# A nanobody against a Pasteurellaceae glutaredoxin-related protein

The starting design is a nanobody (VHH) that sits across helices and loops of a glutaredoxin-related protein from Pasteurellaceae. All structures and binding outcomes here, however plausible, are computed rather than measured.

Target sequence: MKPIVYFAPWCPDTAPFFAELERLHADVEKVDMVGNPAGLKAFLKLRDNHPAFESVKQNGYIGIPALLLDNGDVVLDKDQLAAIFNK

Starting nanobody: QLQLVESGGGLVQPGGSLRLSCEASGFTVSSYVMGWYRQAPGKQRELVAFITPRGSIEYADSVKGRFTISRDNAKNTVYLQMNSLRPEDTAIYYCATFVFERDKDEPSLMYWGKGTPVTVSS

This is the structural model for those sequences.
Amino acid sequence: MKPIVYFAPWCPDTAPFFAELERLHADVEKVDMVGNPAGLKAFLKLRDNHPAFESVKQNGYIGIPALLLDNGDVVLDKDQLAAIFNK
Amino acid sequence: QLQLVESGGGLVQPGGSLRLSCEASGFTVSSYVMGWYRQAPGKQRELVAFITPRGSIEYADSVKGRFTISRDNAKNTVYLQMNSLRPEDTAIYYCATFVFERDKDEPSLMYWGKGTPVTVSS
Repeated sequence: MKPIVYFAPWCPDTAPFFAELERLHADVEKVDMVGNPAGLKAFLKLRDNHPAFESVKQNGYIGIPALLLDNGDVVLDKDQLAAIFNK
Repeated sequence: QLQLVESGGGLVQPGGSLRLSCEASGFTVSSYVMGWYRQAPGKQRELVAFITPRGSIEYADSVKGRFTISRDNAKNTVYLQMNSLRPEDTAIYYCATFVFERDKDEPSLMYWGKGTPVTVSS
């Protein structure tokens, strides 16, 4: 199953996150939550139940962009992407 | 600056109905995703329903067919009509909004109201 990145186009973290994915040639499905209500519902279920979001929830942030890997891990930090896709 | 004020909670018998209101100030409810969450004692806060700026609506499976989210733009208010209430619906209900910041120095934010308690009990 392809990794899924949940995003909003105008979120300031979106462009640098996608730039890193492109640099790494990562093959991911992109889900624009603003135009996709089912995608937003799926993201909120993930966010509300996955421990990777605990810090962002405590700080009042939505937690996007968010990369969901096929093993169930979630990556919020673009600086962690190289370790995942270069291995 | 951004405020969400919930009201309409209370004690109701099983099978009863309540209508929750969420009045927003500092922003326009039709410009953002508006939603309802709930938190029962000892449980995580969970999504109940949301409405998008374009008017698309989604519900949690547990409430579909019994709850209705709606929006009155003239009153800047979002509603949750709760019918056929069950003891399992007992929770504090929170209004929420997603504010997608356009300032590149701040990430997107989620705002909450204080919550309104709903108790469904015989």

Numbering runs sequentially along each chain, without an antibody scheme. In the binder's CDR2, Phe50 lies against target helix residues Pro37, Leu40, Lys41 and Leu44, while framework Asp61 forms a salt bridge with that lysine. CDR3 meets the target's loops around Trp10 and Gly60 to Ile64. Each variant is compared with the parent sequence, the best design so far.

## M110T

The predicted result of M110T is a setback. Binder Met110 makes a backbone hydrogen bond with target Gly60, and the variant has no reliable pose. Threonine's branching near the backbone may disturb that pairing.

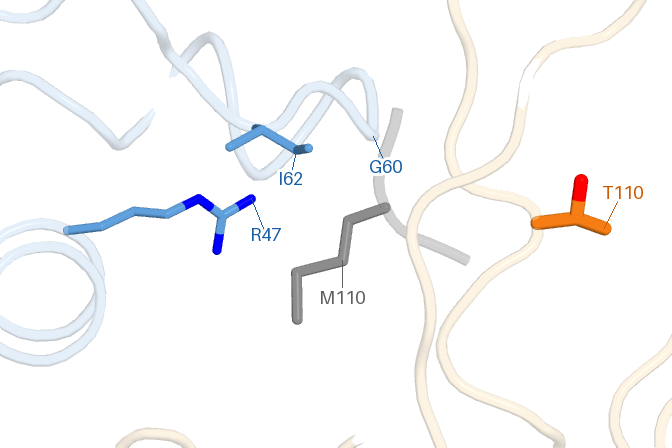
M110T overlaid on the parent's pose, with the old side chain gray, the new one orange, and target Arg47, Gly60 and Ile62 blue. Throughout, dashed lines are the polar contacts of just the one model drawn; the description keeps to bonds found in a majority of the models.

## S108Y

The binder receives S108Y, and predicted binding declines. Ser108 rests against target Ile62, backbone bonded to backbone. With tyrosine the complex becomes uncertain, suggesting too little room for a ring.

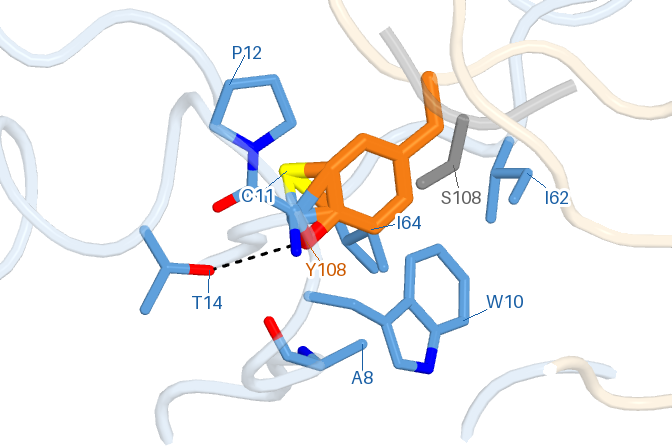
S108Y near target Trp10, Ile62 and Ile64.

## L109Y

With L109Y, the modelled interaction is essentially undisturbed. Tyrosine keeps leucine's contact with target Tyr61 and also reaches Gly60. The ring fits but brings no clear advantage, so Leu109 stays.

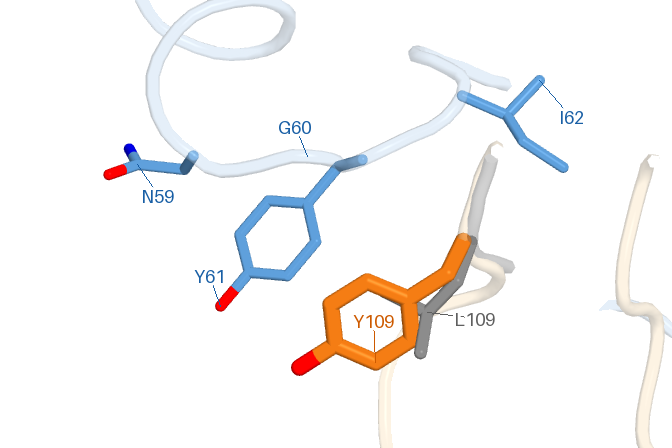
L109Y beside target Gly60 and Tyr61.

## F100K

The computed verdict on F100K is worse binding. Binder Phe100 nestles among target Ala8, Trp10, Ile62 and Ile64. The variant finds no convincing placement, plausibly because burying a charge among nonpolar groups is costly.

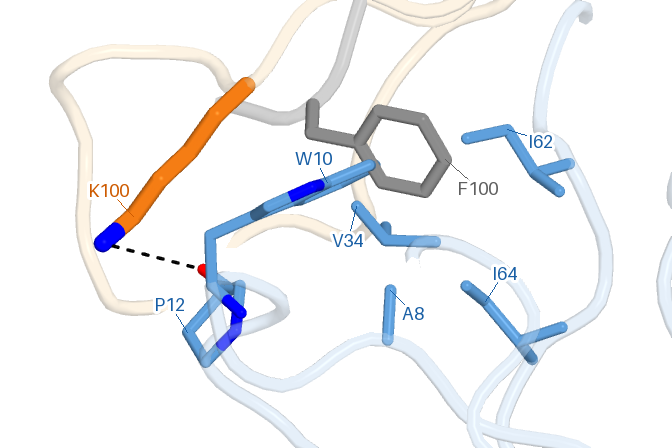
F100K among target Ala8, Trp10, Ile62 and Ile64.

## E58I/F98Y/M110V

Once E58I/F98Y/M110V is made, the predicted interaction is undermined. In the parent sequence, Glu58 touches target Pro37 and Lys41, Phe98 touches Leu44 and Ile62, and Met110 bonds to Gly60. No dependable pose remains, and the blame cannot be assigned to one edit.

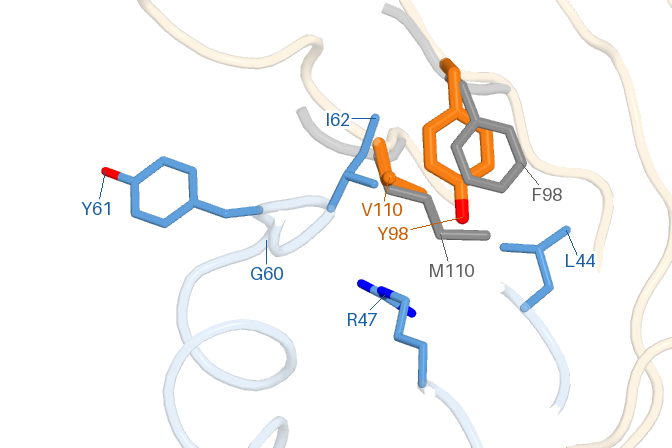
F98Y/M110V overlaid on the parent's pose near target Leu44, Gly60 and Ile62.

## E101S

E101S strengthens predicted binding and is carried forward. Glu101 only grazes target Trp10 and Pro12, and serine grazes these and Cys11. Elsewhere, binder Lys104 gains contact with target Pro12, while binder Tyr37 loses its hydrogen bond and packing with Asp48. These mixed shifts do not clearly explain the gain.

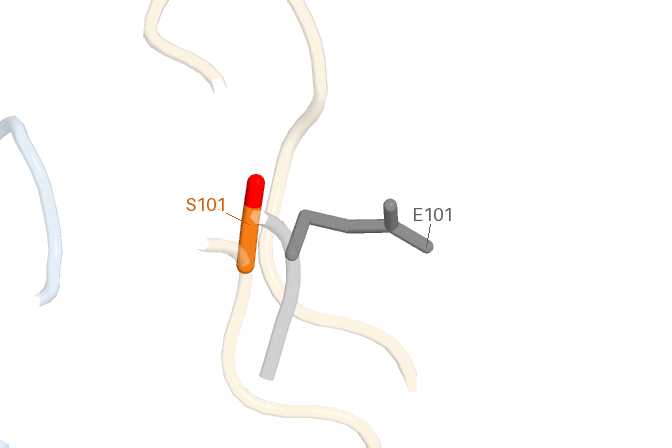
E101S, with no target residue near enough to draw.

## F100M

For F100M, the prediction is a setback. Phe100 now contacts target Ala8, Trp10, Met33, Ile62 and Ile64, with a backbone hydrogen bond to Trp10. Methionine keeps only Ile64, and binder Thr52 loses contact with target Pro37. A slender chain apparently cannot fill the ring's space.

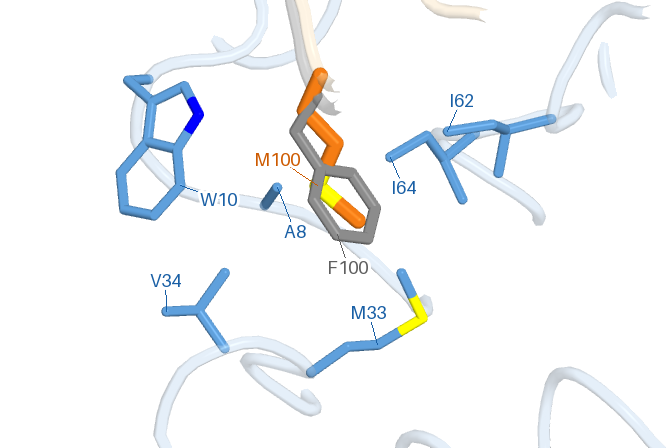
F100M among target Trp10, Met33, Ile62 and Ile64.

## S108Y with Ser101

S108Y is made in the new parent sequence, and predicted binding declines sharply. Ser108 still pairs with target Ile62, whereas the tyrosine variant cannot be placed reliably, again suggesting crowding.

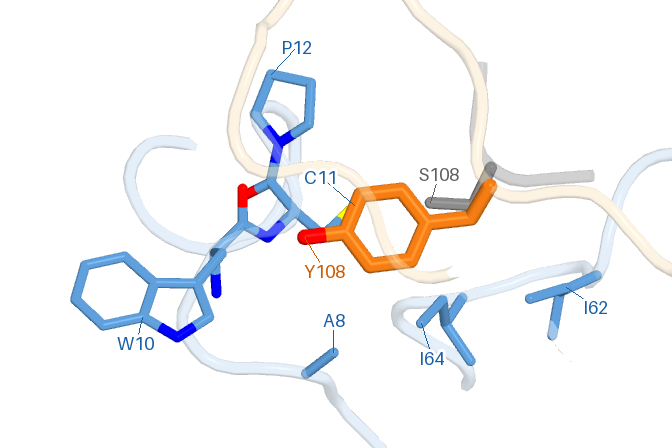
S108Y near target Trp10, Pro12 and Ile62.

## E58W

Due to E58W, the modelled interaction is severely undermined. Binder Glu58 lies against target Pro37 and Lys41, and tryptophan leaves no clear pose. Added bulk or the loss of negative charge near the lysine could be responsible.

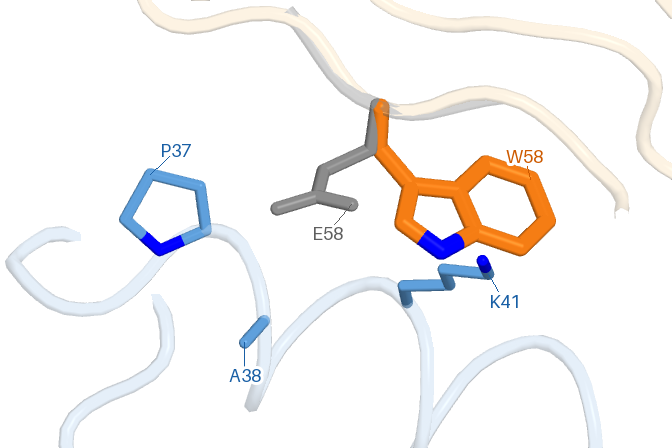
E58W overlaid on the parent's pose beside target Pro37, Ala38 and Lys41.

## D103L

The verdict on D103L is roughly steady predicted binding. Either side chain merely brushes target Pro12, consistent with a peripheral position. Binder Met110 gains contact with target Ile62, but the edit is not kept.

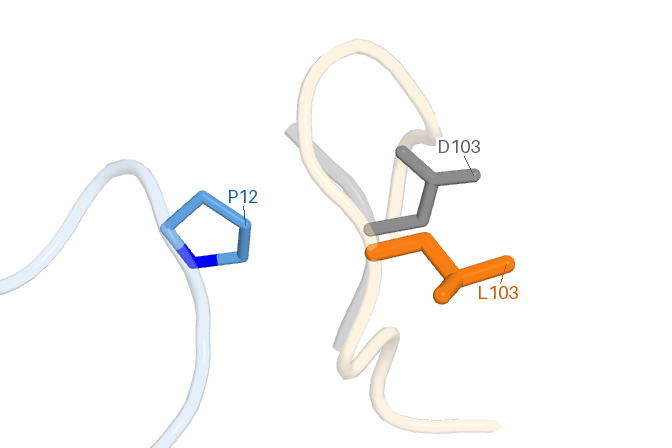
D103L near target Pro12.

## S101L/D103T/P107L

Once S101L/D103T/P107L is made, the computed interaction is greatly weakened. Binder Ser101 and Asp103 only skim the target around Pro12, whereas Pro107 leans on Tyr61. The variant's placement is uncertain. Losing proline's rigidity might reshape CDR3, but the effects are not separated here.

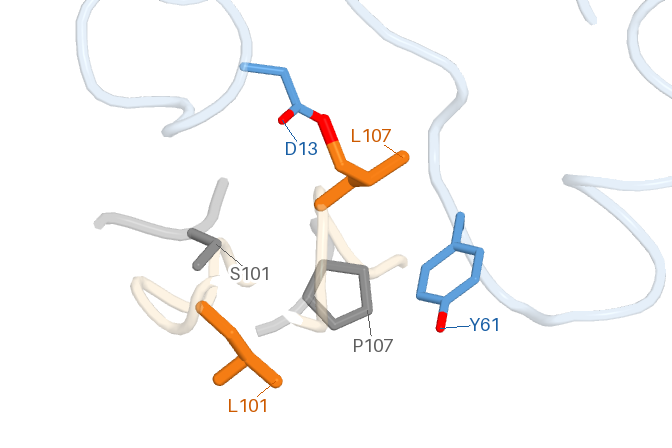
S101L/P107L with target Asp13 and Tyr61.

## F50Y

F50Y greatly weakens predicted binding. Binder Phe50 covers target Pro37, Leu40, Lys41 and Leu44, and one added hydroxyl leaves no trustworthy pose. This helical patch may offer it neither room nor a hydrogen-bond partner.

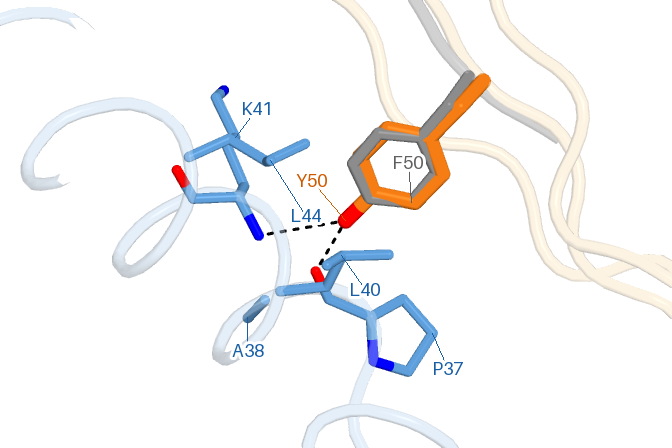
F50Y against target Pro37, Leu40, Lys41 and Leu44.

## S101V

S101V amounts to a large predicted setback. Serine's light contacts with target Trp10, Cys11 and Pro12 do not explain why the pose becomes unreliable. Since the larger glutamate is accommodated, polarity or loop conformation may matter more than size.

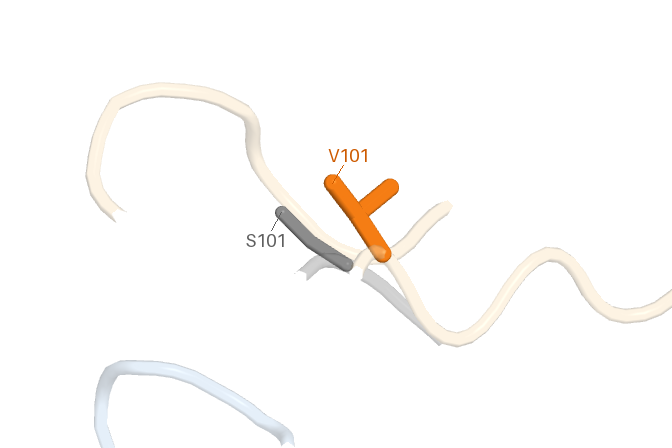
S101V, with no target residue within drawing range.

## Y59F/F98L/L109I

The binder receives Y59F/F98L/L109I, and predicted binding improves. Phe59 retains the backbone hydrogen bond to target Lys41, which needs no side-chain hydroxyl. Leu98 preserves nonpolar contact with target Leu44 and Ile62, and Ile109 touches Gly60 as well as Tyr61. All three edits are carried forward, and this comparison credits them only as a group.

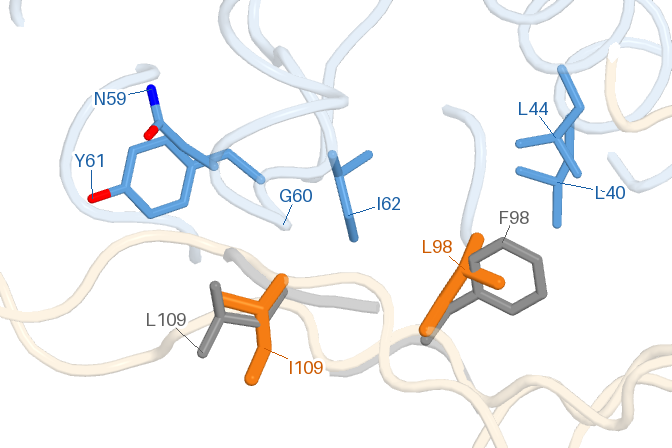
F98L/L109I near target Leu44, Gly60, Tyr61 and Ile62.

## I109L

With I109L, the modelled interaction is badly undermined. Isoleucine's fit against target Gly60 and Tyr61 gives way to an uncertain pose. Leucine serves in earlier parents, so its effect seems to depend on Phe59, Leu98 or both. The contacts do not reveal why.

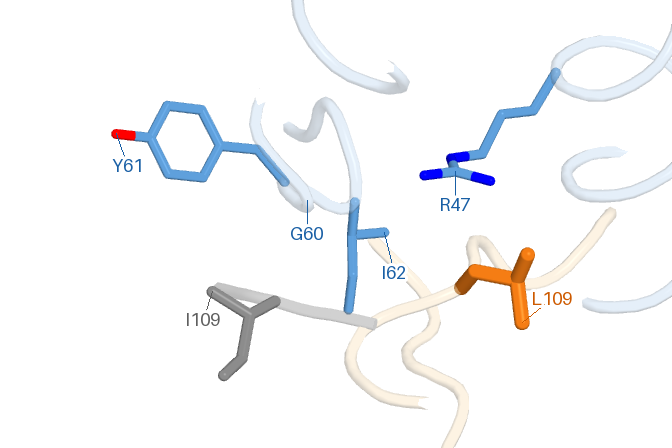
I109L overlaid on the parent's pose near target Gly60 and Tyr61.

## F50Y/V99W/S101L

The computed verdict on F50Y/V99W/S101L is much worse binding. Binder Phe50 covers the target helix, while Val99 just reaches target Ile62 and Ser101 skims the Trp10 loop. No credible pose emerges. F50Y, harmful alone in an earlier parent, may suffice to explain this.

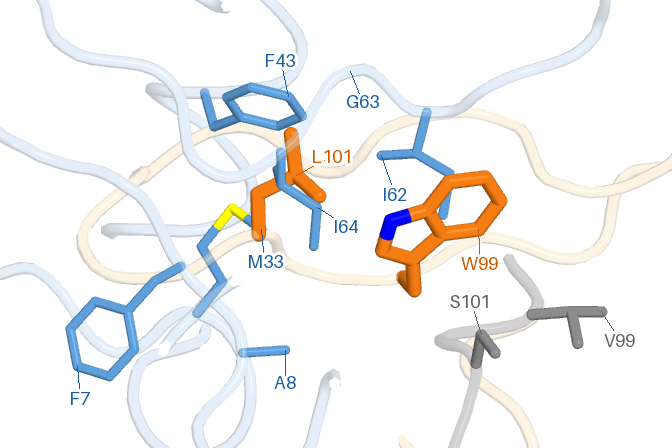
V99W/S101L overlaid on the parent's pose near target Met33, Ile62 and Ile64.

## F50K/F100T/S108V

Once F50K/F100T/S108V is made, the predicted interaction is far weaker. Both binder rings vanish from their nonpolar patches, and a branched residue replaces the serine beside target Ile62. Any of these could account for the lack of a settled pose.

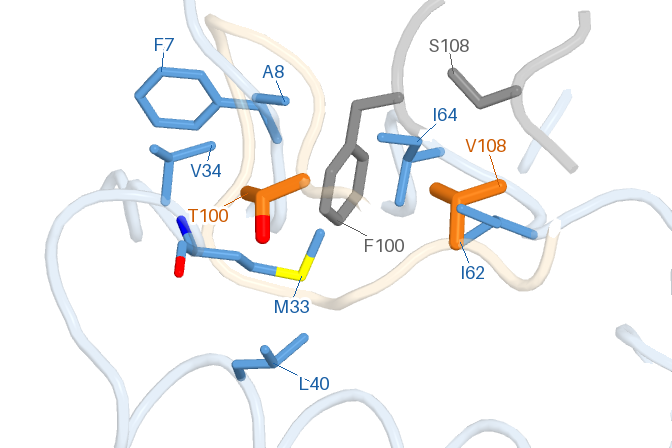
F100T/S108V overlaid on the parent's pose near target Ala8, Ile62 and Ile64.

## E58Q

E58Q sharply weakens predicted binding. Glutamine resembles the glutamate lying against target Pro37 and Lys41 in size, yet yields no dependable pose. This points to negative charge near Lys41 as the important feature, consistent with E58W and the variant containing E58I.

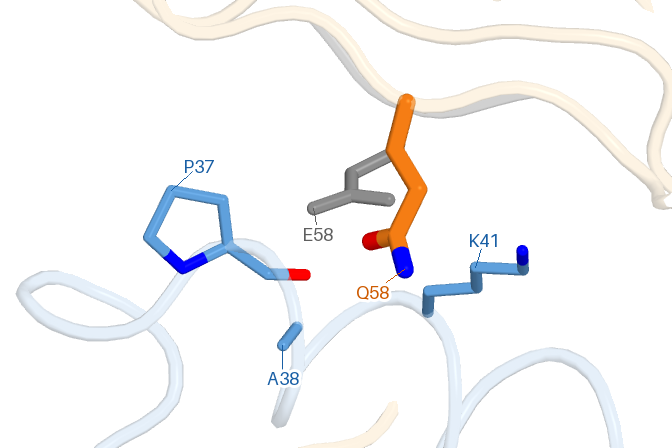
E58Q overlaid on the parent's pose beside target Pro37, Ala38 and Lys41.

## I109R

The predicted result of I109R is an improvement, and the edit is kept. Arginine retains contact with target Tyr61 and trades Gly60 packing for a hydrogen bond to the Asn59 backbone. Its long stem and polar tip plausibly suit these two roles. Binder Ser108 also gains contact with target Ile64, and Met110 with Ile62.

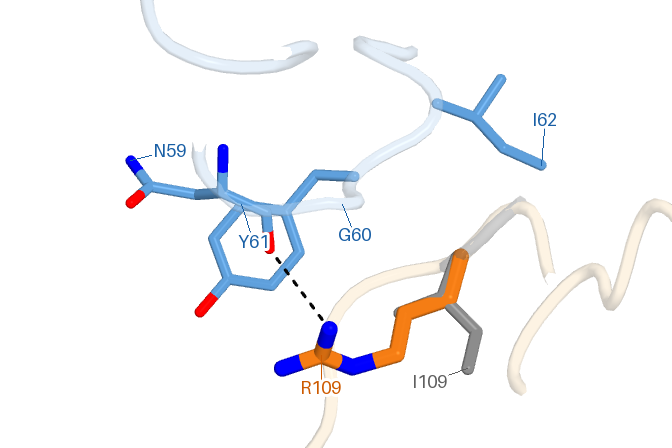
I109R beside target Asn59, Gly60 and Tyr61.

## Y59F/F98L/E101S/L109R

The best design overall carries Y59F/F98L/E101S/L109R. It is predicted to bind far better than the start, with a confidently modelled interface.

Final sequence: QLQLVESGGGLVQPGGSLRLSCEASGFTVSSYVMGWYRQAPGKQRELVAFITPRGSIEFADSVKGRFTISRDNAKNTVYLQMNSLRPEDTAIYYCATLVFSRDKDEPSRMYWGKGTPVTVSS

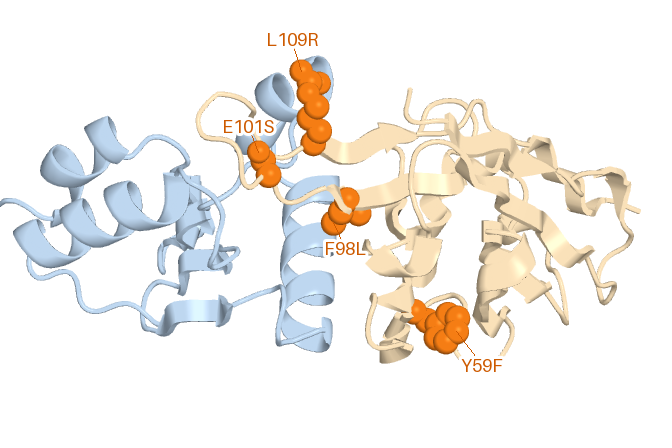
The whole final complex, with the target pale blue, the binder pale orange and side chains differing from the start as orange spheres.

## What this target wants

The predictions favor two phenylalanine anchors on the binder: Phe50 on the target helix from Pro37 to Leu44, and Phe100 among target Trp10, Ile62 and Ile64. Near target Lys41 they favor negative charge, supplied by binder Glu58 alongside the Asp61 salt bridge.

Along the target's Gly60 to Ile62 stretch, they favor backbone pairing through the binder's small Ser108 and unbranched Met110, with Arg109 reaching the target Asn59 backbone. Small, polar serine is preferred at binder position 101. Phe59 and nonpolar Leu98 belong to the best combination, though neither is tested alone.

The predictions argue against an added hydroxyl at binder position 50, lost charge at 58, lysine or methionine at 100, valine at 101, a bulky ring at 108 and threonine at 110. They also disfavor leucine at 109 once Phe59 and Leu98 are in place.